The target is a glyoxalase from Pseudonocardia, possibly just one domain of the protein. The site is mostly beta strand, with aromatic and aliphatic side chains lying among polar and charged ones, and the binder is a nanobody (VHH).

Target sequence: MSGIRRVAGAILAVADQDRMLDFFGRLGFETVTDAEMWPGARWVEVRPPGAETSVVLSAAKDFGRDPDQGYPMTFATDDVAAFAAEARAAGVEVSEPTTEGWGTFVNVTDPEGRQLLVAERT

Starting nanobody: EVQLVESGGRLVRTGGSLRLSCAASGSTSSVTLAGWFRQAPGKEREVVALIALITGFSWHADFVKGRFTISRDNAKNTVYLQMNSLKPEDTAVYYCAAYDNKLKKKYWGQGTQVTVSS

Here is the predicted structure of the unmutated complex.
């Protein structure tokens, strides 16, 4: 059957594509595409290495809209404590780990003030 | 090296529909973005639509919104532009473009002529 096979990507409307690209780089994401296809317009797409799902960093001003106020998705890591230590060492603001019955997670603050959730999955 | 070949351009009447195809060949493994541009006589080349080949996210210029749709078939290394409700001002040479993110290089096809008559 030729149905939907995967979630291809997520879109985040941002104010500053350079700052957000640097932020995701500090979280270990790779750049899939960073292309100025016409003057003043830029396509920026990042993903965790080897992932089949990407995050597109869309310049909100190019679509006549405000930047997104939050993340429409969450992220996962194998070891949230190690992730948090590495992110802090890279200059990223990360909350202390919180443990609930379903697992352990942290909140990461991006350069535009949004919070994103990173949860431990084993 | 990537080579792009457009096809499907022809003469159509106002209000008609047309589907353009862009077949890619060569070393396409690092090509992550493709799109359609157009150039009318005496005007600069302008972007019509773009598509991210990994995610399928697409973008369309305001002047074609609701009328044109970009799509892709990664198994065939082909990108399409479905053009509906065509107007005389859509008359142009349509060019396919692709971007190789490893080489940081844009590739262009040779273009296909679309002519919309009243």
């Amino acid at each position: 059957m030729s149905g939907i096979r995967r979630v291809a990507g997520a879109i985040l409307a941002v104010a500053d594509q350079d700052r957000m690209l640097d932020f995701f780089g500090r979280l270990g994401f790779e750049t899939v595409t960073d292309a100025e296809m016409w003057p003043g317009a830029r396509w920026v797409e990042v993903r965790p290495p080897g992932a089949e799902t990407s995050v597109v960093l869309s310049a909100a001003k190019d679509f006549g809209r405000d930047p997104d106020q939050g993340y429409p998705m969450t992220f996962a890591t194998d070891d949230v404590a190690a992730f948090a230590a590495e992110a802090r060492a890279a200059g990223v603001e990360v909350s202390e780990p919180t443990t609930e019955g379903w697992g352990t997670f942290v909140n990461v603050t991006d350069p535009e003030g949004r919070q994103l959730l990173v949860a431990e999955r084993t | 090296e990537v080579q792009l070949v457009e096809s499907g351009g022809r003469l159509v009447r106002t209000g008609g529909s047309l589907r353009l195809s862009c077949a890619a060949s060569g070393s396409t493994s690092s090509v992550t973005l493709a799109g359609w541009f157009r150039q009318a006589p005496g005007k600069e080349r302008e972007v019509v639509a773009l598509i991210a080949l990994i995610t399928g996210f697409s973008w369309h210029a305001d002047f074609v919104k609701g009328r044109f749709t970009i799509s892709r078939d990664n198994a065939k290394n082909t990108v399409y532009l479905q053009m509906n409700s065509l107007k005389p001002e859509d008359t142009a040479v349509y060019y396919c473009a692709a971007y190789d993110n490893k080489l940081k290089k844009k590739y262009w096809g040779q273009g296909t002529q679309v002519t919309v008559s009243s």

None of these binders has been made or tested, so all structures and binding effects are computed predictions. Numbering is sequential along each chain, with no antibody scheme. Each trial is compared with the best design so far, called the parent sequence.

## Trial 1: Ala52Ser

Binder Ala52, in CDR2, rests against target Trp43. With the mutation Ala52Ser, predicted affinity rises. The serine hydrogen-bonds to target Glu45, and binder Thr55 now does too. A small hydroxyl probably suits this spot because it partners the carboxylate without needing much room. Ser52 is carried forward.

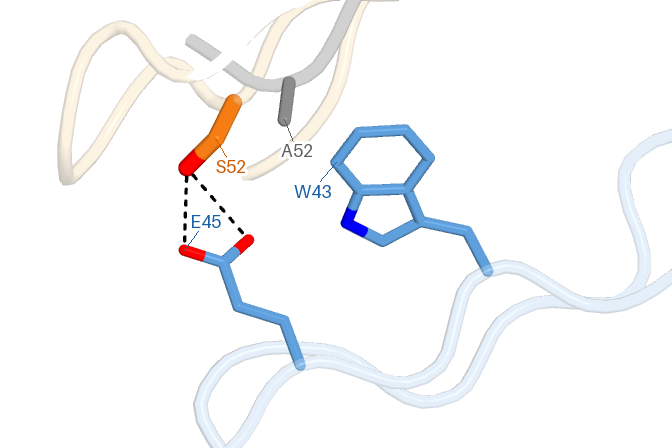
Ala52Ser, with the old side chain in gray, the new one in orange, and target Trp43 and Glu45 in blue. Here and below, any dashes link polar atoms that lie close in one sampled model; only those that persist from model to model count as bonds in the text.

## Trial 2: Ser52Arg

Arginine replaces the serine bonded to target Glu45. The Ser52Arg variant's predicted engagement with the target fades sharply, and no reliable bound arrangement emerges. Although its charge complements glutamate, arginine is probably too long for the space. Ser52 stays.

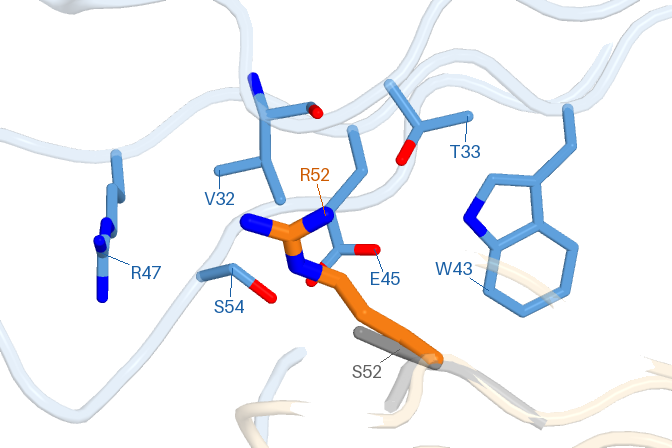
Ser52Arg laid onto the parent's pose, near target Trp43, Glu45 and Arg47.

## Trial 3: Ser52Tyr

Here the serine that contacts target Glu45 gives way to a hydroxyl on an aromatic ring. Computed affinity following Ser52Tyr, with the parent sequence as reference, decreases greatly. The binder cannot be placed with confidence, which suggests that a hydroxyl is little use here on so large a side chain.

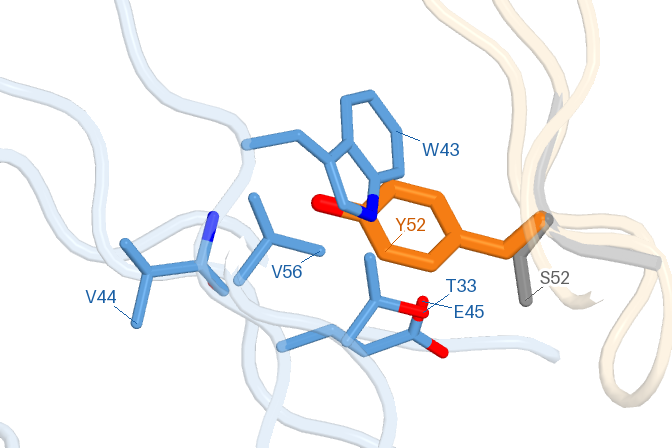
Ser52Tyr laid onto the parent's pose, near target Trp43, Glu45 and Val56.

## Trial 4: Ser52Phe

The same serine, partner to target Glu45, becomes phenylalanine. Modelled binding after Ser52Phe deteriorates badly, again without a trustworthy pose. The ring cannot replace the hydrogen bond, and bulk is the likely problem shared with arginine and tyrosine.

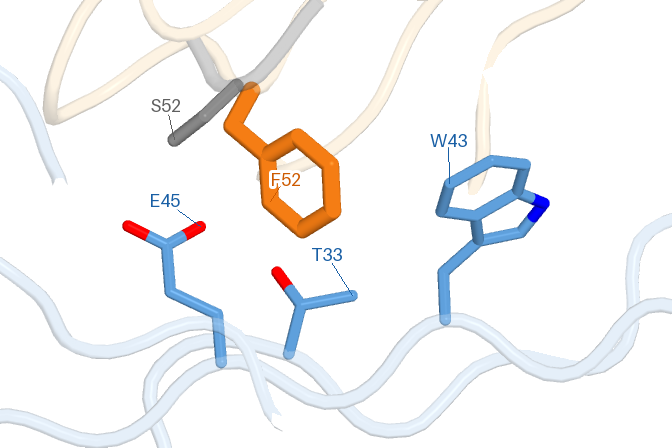
Ser52Phe beside target Thr33, Trp43 and Glu45.

## Trial 5: Leu50Gly

Binder Leu50, in CDR2, nestles against target Met37, Trp38 and Trp43. When the binder is modified through Leu50Gly, its predicted affinity falls steeply. There is no dependable complex to inspect, but removing the side chain plausibly leaves a hole in this hydrophobic cluster and loosens the backbone. Leu50 is retained.

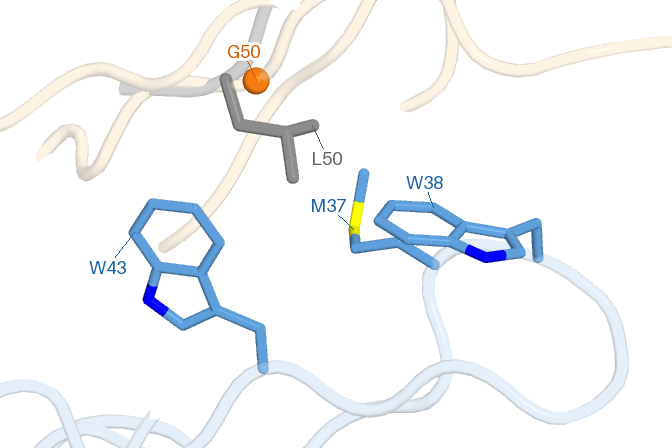
Leu50Gly with target Met37, Trp38 and Trp43.

## Trial 6: Thr55Asp

Thr55, in the binder's CDR2, makes a hydrogen bond to target Glu45. The Thr55Asp variant's engagement is expected to fade severely, and its placement is uncertain. Aspartate would put a negative charge where the glutamate had a donor, so repulsion is a reasonable explanation. The parent sequence is unchanged.

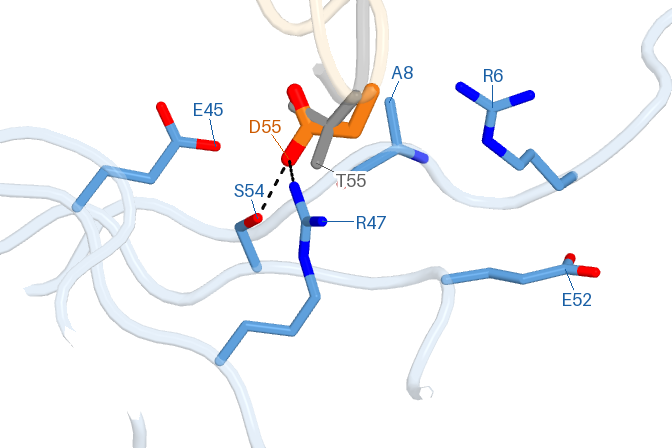
Thr55Asp among target Ala8, Glu45, Arg47 and Glu52.

## Trial 7: Phe57Ile

Binder Phe57, also in CDR2, covers target Ala8, Gly9, Ile11, Trp43 and Val56. Relative to the parent sequence, predicted affinity following Phe57Ile increases.

Isoleucine touches the same residues, but contacts change elsewhere. Binder Arg45, in the framework, gains packing and a backbone hydrogen bond with target Trp38, and binder Ser52 meets target Trp43. Meanwhile, binder Val47 and Trp59 leave target Trp38, and Trp59 also leaves target Trp43. The smaller hydrophobic side chain may let the binder settle more comfortably. Ile57 is carried forward.

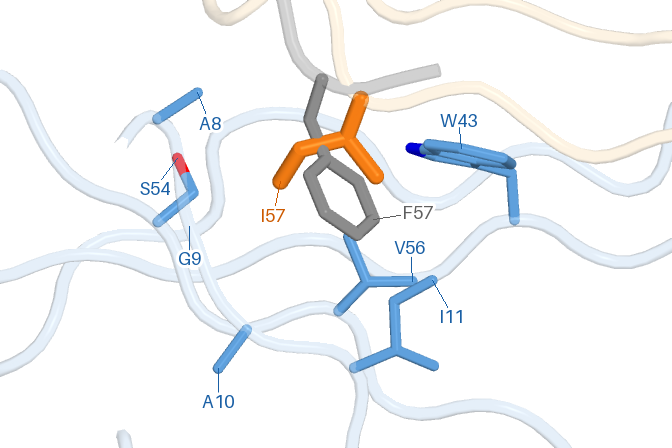
Phe57Ile against target Ala8, Gly9, Ile11, Trp43 and Val56.

## Trial 8: Lys106Ile

In CDR3, binder Lys106 lies along target Met37 and hydrogen-bonds to the backbone of target Glu36. Computed binding after Lys106Ile deteriorates. Isoleucine keeps the Met37 contact but loses the hydrogen bond, and binder Asn101 loses its own bond to the backbone of target Asp34. Binder Trp59 regains target Trp43, apparently too little to offset these polar losses. Lys106 stays.

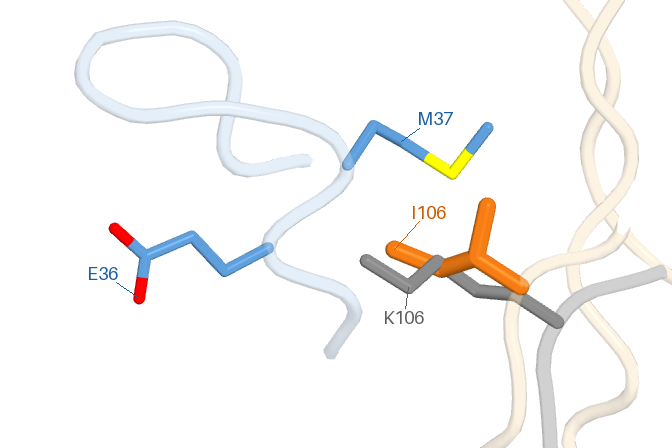
Lys106Ile beside target Glu36 and Met37.

## Trial 9: Ser52Asp

Binder Ser52 now touches target Trp43 as well as bonding to Glu45. With Ser52Asp in the binder, predicted affinity falls. Aspartate still reaches Trp43 but sits close to the like-charged Glu45, which probably repels it. Binder Ile54 also loses target Val32, and Asn101 loses its bond to target Asp34. Serine is kept.

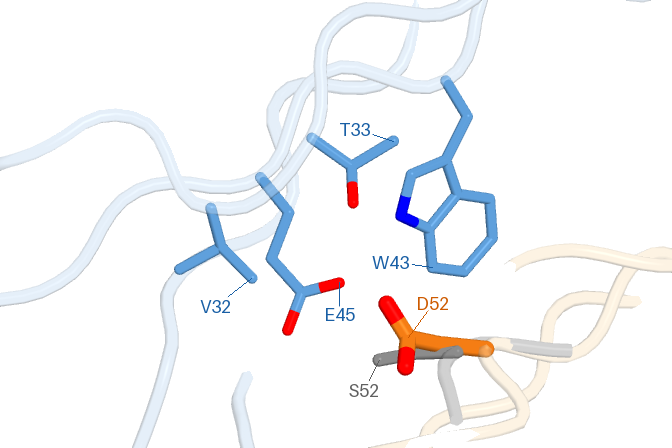
Ser52Asp with target Val32, Trp43 and Glu45.

## Trial 10: Lys106Val

Valine replaces the binder lysine that contacts target Met37 and the Glu36 backbone. The Lys106Val variant's modelled engagement fades markedly. As with isoleucine, Met37 packing survives while the Glu36 bond and the bond from binder Asn101 to target Asp34 disappear. Both results suggest that lysine's reach and amino group matter, though the contacts do not clearly explain valine's larger penalty.

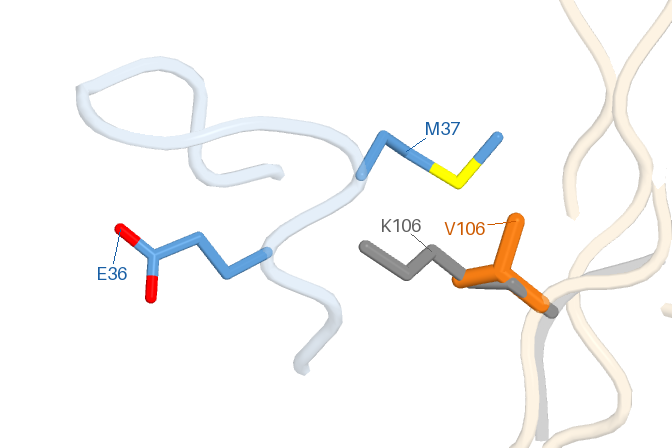
Lys106Val beside target Glu36 and Met37.

## Trial 11: Tyr99Leu

Binder Tyr99, in CDR3, leans on target Ala35 and Met37 and hydrogen-bonds to the Asp34 backbone. Against the parent sequence, expected affinity following Tyr99Leu decreases greatly.

Leucine preserves the packing but not the bond. Although binder Lys104 picks up the Asp34 backbone, binder Leu33 loses target Thr33, and binder Arg45 lets go of target Trp38. Tyrosine probably helps position the wider interface, and it stays.

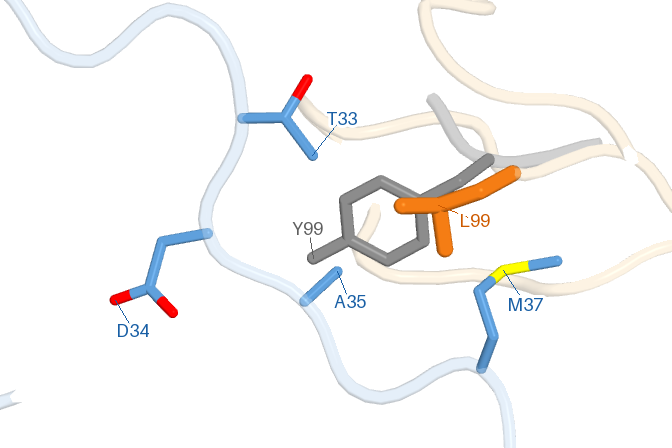
Tyr99Leu near target Asp34, Ala35 and Met37.

## Trial 12: Leu33Trp

Leu33, in the binder's CDR1, sits among target Thr33, Met37 and Trp43. Predicted binding after Leu33Trp deteriorates severely.

The pose shifts, with tryptophan bonding to target Glu36 and lying along Glu36 to Pro39. Binder Leu50 and Trp59 gain target Trp38, but binder Thr32 loses its hydrogen bond to target Thr33, and binder Phe37 separates from target Met37 and Trp38. The large ring seems to make its contacts by displacing the binder. Leu33 remains.

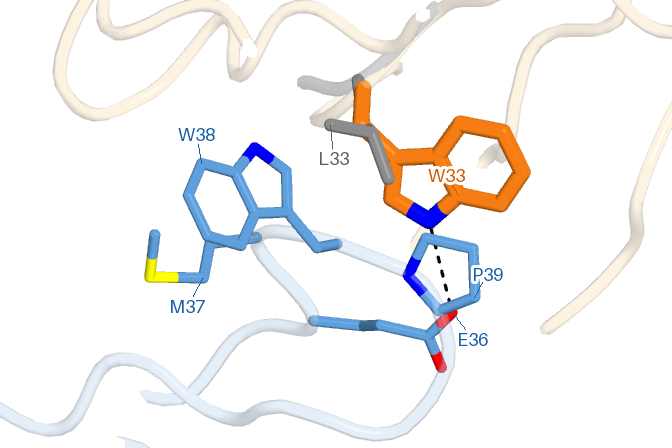
Leu33Trp, with the old binder laid onto the new pose, near target Glu36, Met37, Trp38 and Pro39.

## Trial 13: Ile57Arg

Binder Ile57 occupies the patch formed by target Ala8, Gly9, Ile11, Trp43 and Val56. When the binder is changed through Ile57Arg, computed affinity falls sharply. No convincing pose results, possibly because burying a charge on this nonpolar surface is costly. Isoleucine is kept.

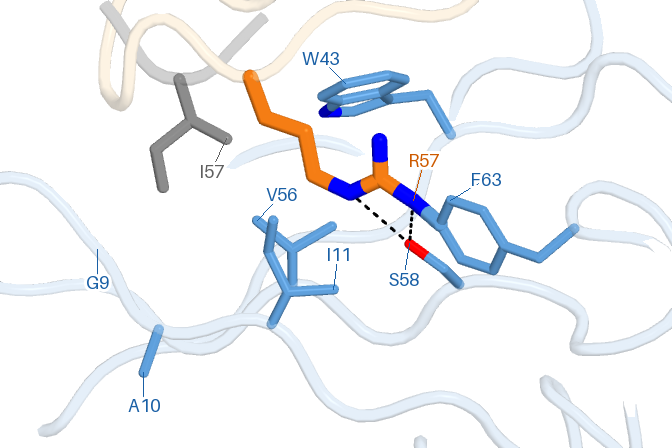
Ile57Arg among target Ile11, Trp43, Val56 and Phe63.

## Trial 14: Asn101Gln

Binder Asn101, in CDR3, hydrogen-bonds to the target backbone at Val32 and Asp34. The Asn101Gln variant's engagement is predicted to intensify. Glutamine keeps the Asp34 bond and trades the other for packing against target Val32 and Thr33, while binder Ser52 slips off target Trp43. The extra methylene likely adds useful surface contact while leaving the amide available. Gln101 joins the parent sequence.

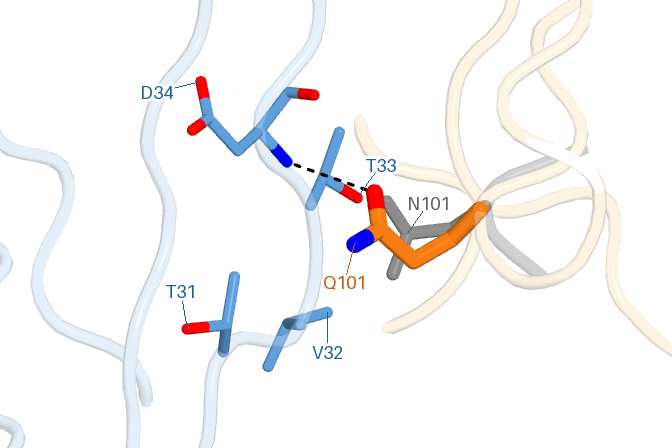
Asn101Gln along target Val32, Thr33 and Asp34.

## Trial 15: Thr55Ser

This mutation removes a methyl group from binder Thr55, whose hydrogen bond goes to target Glu45. Modelled affinity following Thr55Ser increases over the parent sequence. The bond persists, and binder Ser52 touches target Trp43 again. Perhaps the slimmer residue lets CDR2 fit more closely. Ser55 is carried forward.

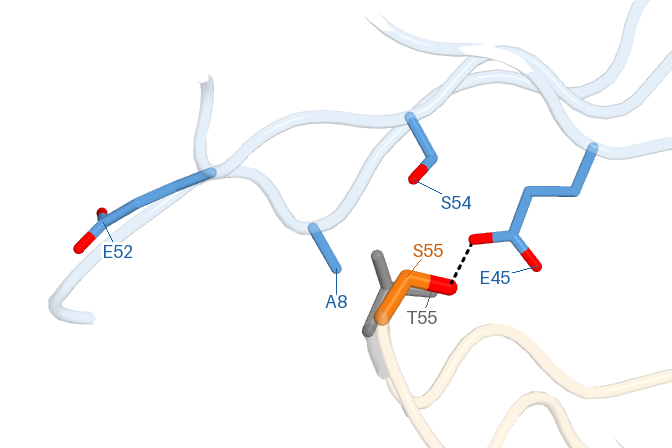
Thr55Ser near target Ala8, Glu45 and Ser54.

## Trial 16: Ser52Arg

Arginine is tried in the updated parent sequence, where binder Ser52 contacts target Trp43 and Glu45. Predicted binding after Ser52Arg deteriorates drastically. Once more the complex cannot be modelled reliably, so the intervening mutations do not appear to have made room for a long side chain.

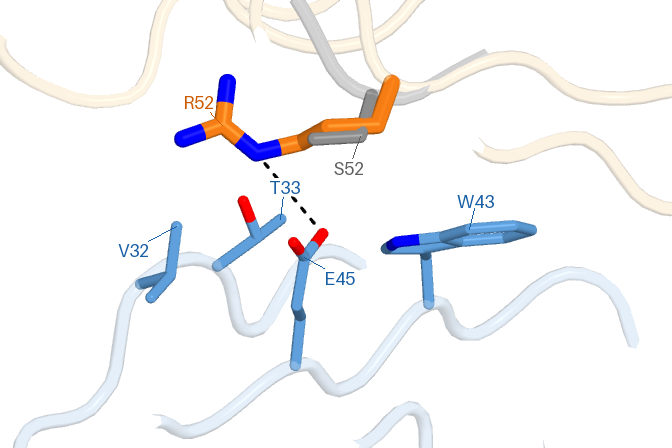
Ser52Arg with target Val32, Thr33, Trp43 and Glu45.

## Trial 17: Leu33Tyr

Tyrosine replaces the CDR1 leucine that touches target Thr33, Met37 and Trp43. With Leu33Tyr, the binder's expected affinity falls a long way. Tyrosine keeps those partners and adds target Ala35, but binder Val47 loses target Ala41, and binder Ile57 loses target Ala8. As with tryptophan, extra bulk here probably disturbs the fit elsewhere. Leucine stays.

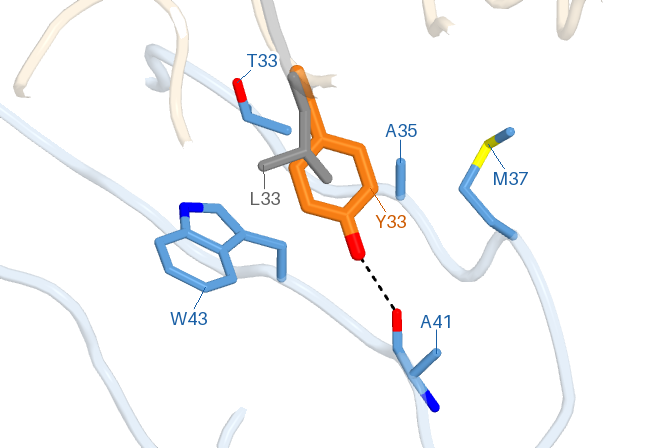
Leu33Tyr among target Thr33, Ala35, Met37 and Trp43.

## Trial 18: Ile57Arg

With Ser55 and Gln101 in the binder, arginine again replaces the isoleucine covering target Ala8, Gly9, Ile11, Trp43 and Val56. The Ile57Arg variant's computed engagement fades, though less steeply than before.

This time there is a pose to read, in which arginine retains Ile11, Trp43 and Val56 but misses Ala8 and Gly9. Binder Leu50 gains target Met37, while Val47 loses target Ala41. A charged side chain again seems poorly matched to this patch, and Ile57 is retained.

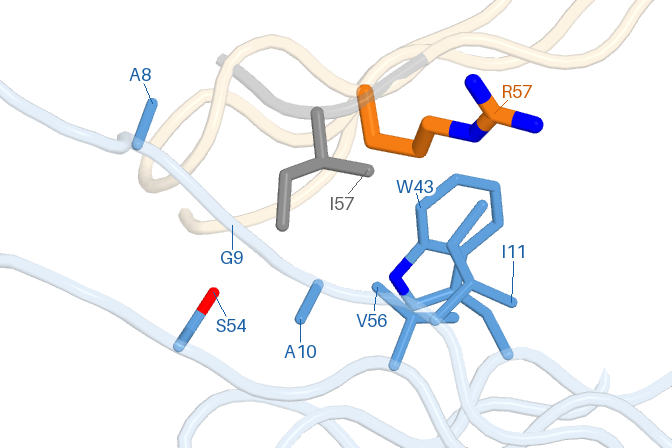
Ile57Arg against target Ala8, Gly9, Ile11, Trp43 and Val56.

## What the target wants

The best design overall combines Ala52Ser, Thr55Ser, Phe57Ile and Asn101Gln. It is predicted to bind far better than the starting nanobody, with a confidently modelled interface.

Final sequence: EVQLVESGGRLVRTGGSLRLSCAASGSTSSVTLAGWFRQAPGKEREVVALISLISGISWHADFVKGRFTISRDNAKNTVYLQMNSLKPEDTAVYYCAAYDQKLKKKYWGQGTQVTVSS

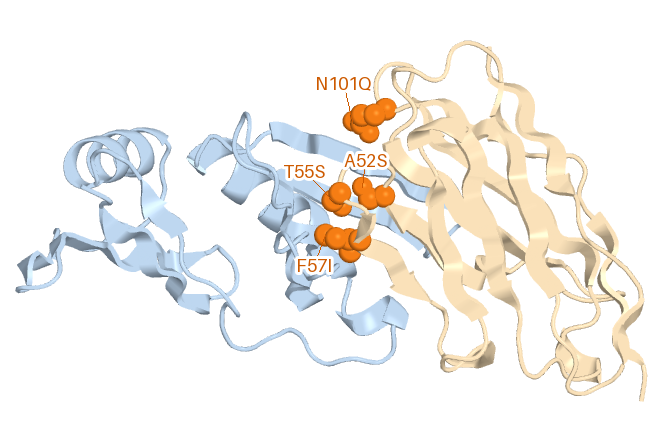
The final complex, with the target in pale blue, the binder in pale orange and the mutated side chains as orange spheres.

The predictions favor small hydroxyl residues at binder positions 52 and 55, facing target Glu45. On the hydrophobic surface around target Trp43, they favor medium-sized aliphatic residues: binder Leu33, Leu50 and Ile57. Framework Phe37, Arg45 and Trp108 of the binder contact target Trp38, although no trial varies them.

Along target Val32 to Met37, the predictions favor CDR3 side chains that both pack and hydrogen-bond to the backbone, as Tyr99, Gln101 and Lys106 do. In the binder, they argue against bulk at 52, aromatic rings at 33, negative charge at 52 or 55, glycine at 50, arginine at 57, and purely aliphatic replacements at 99 or 106.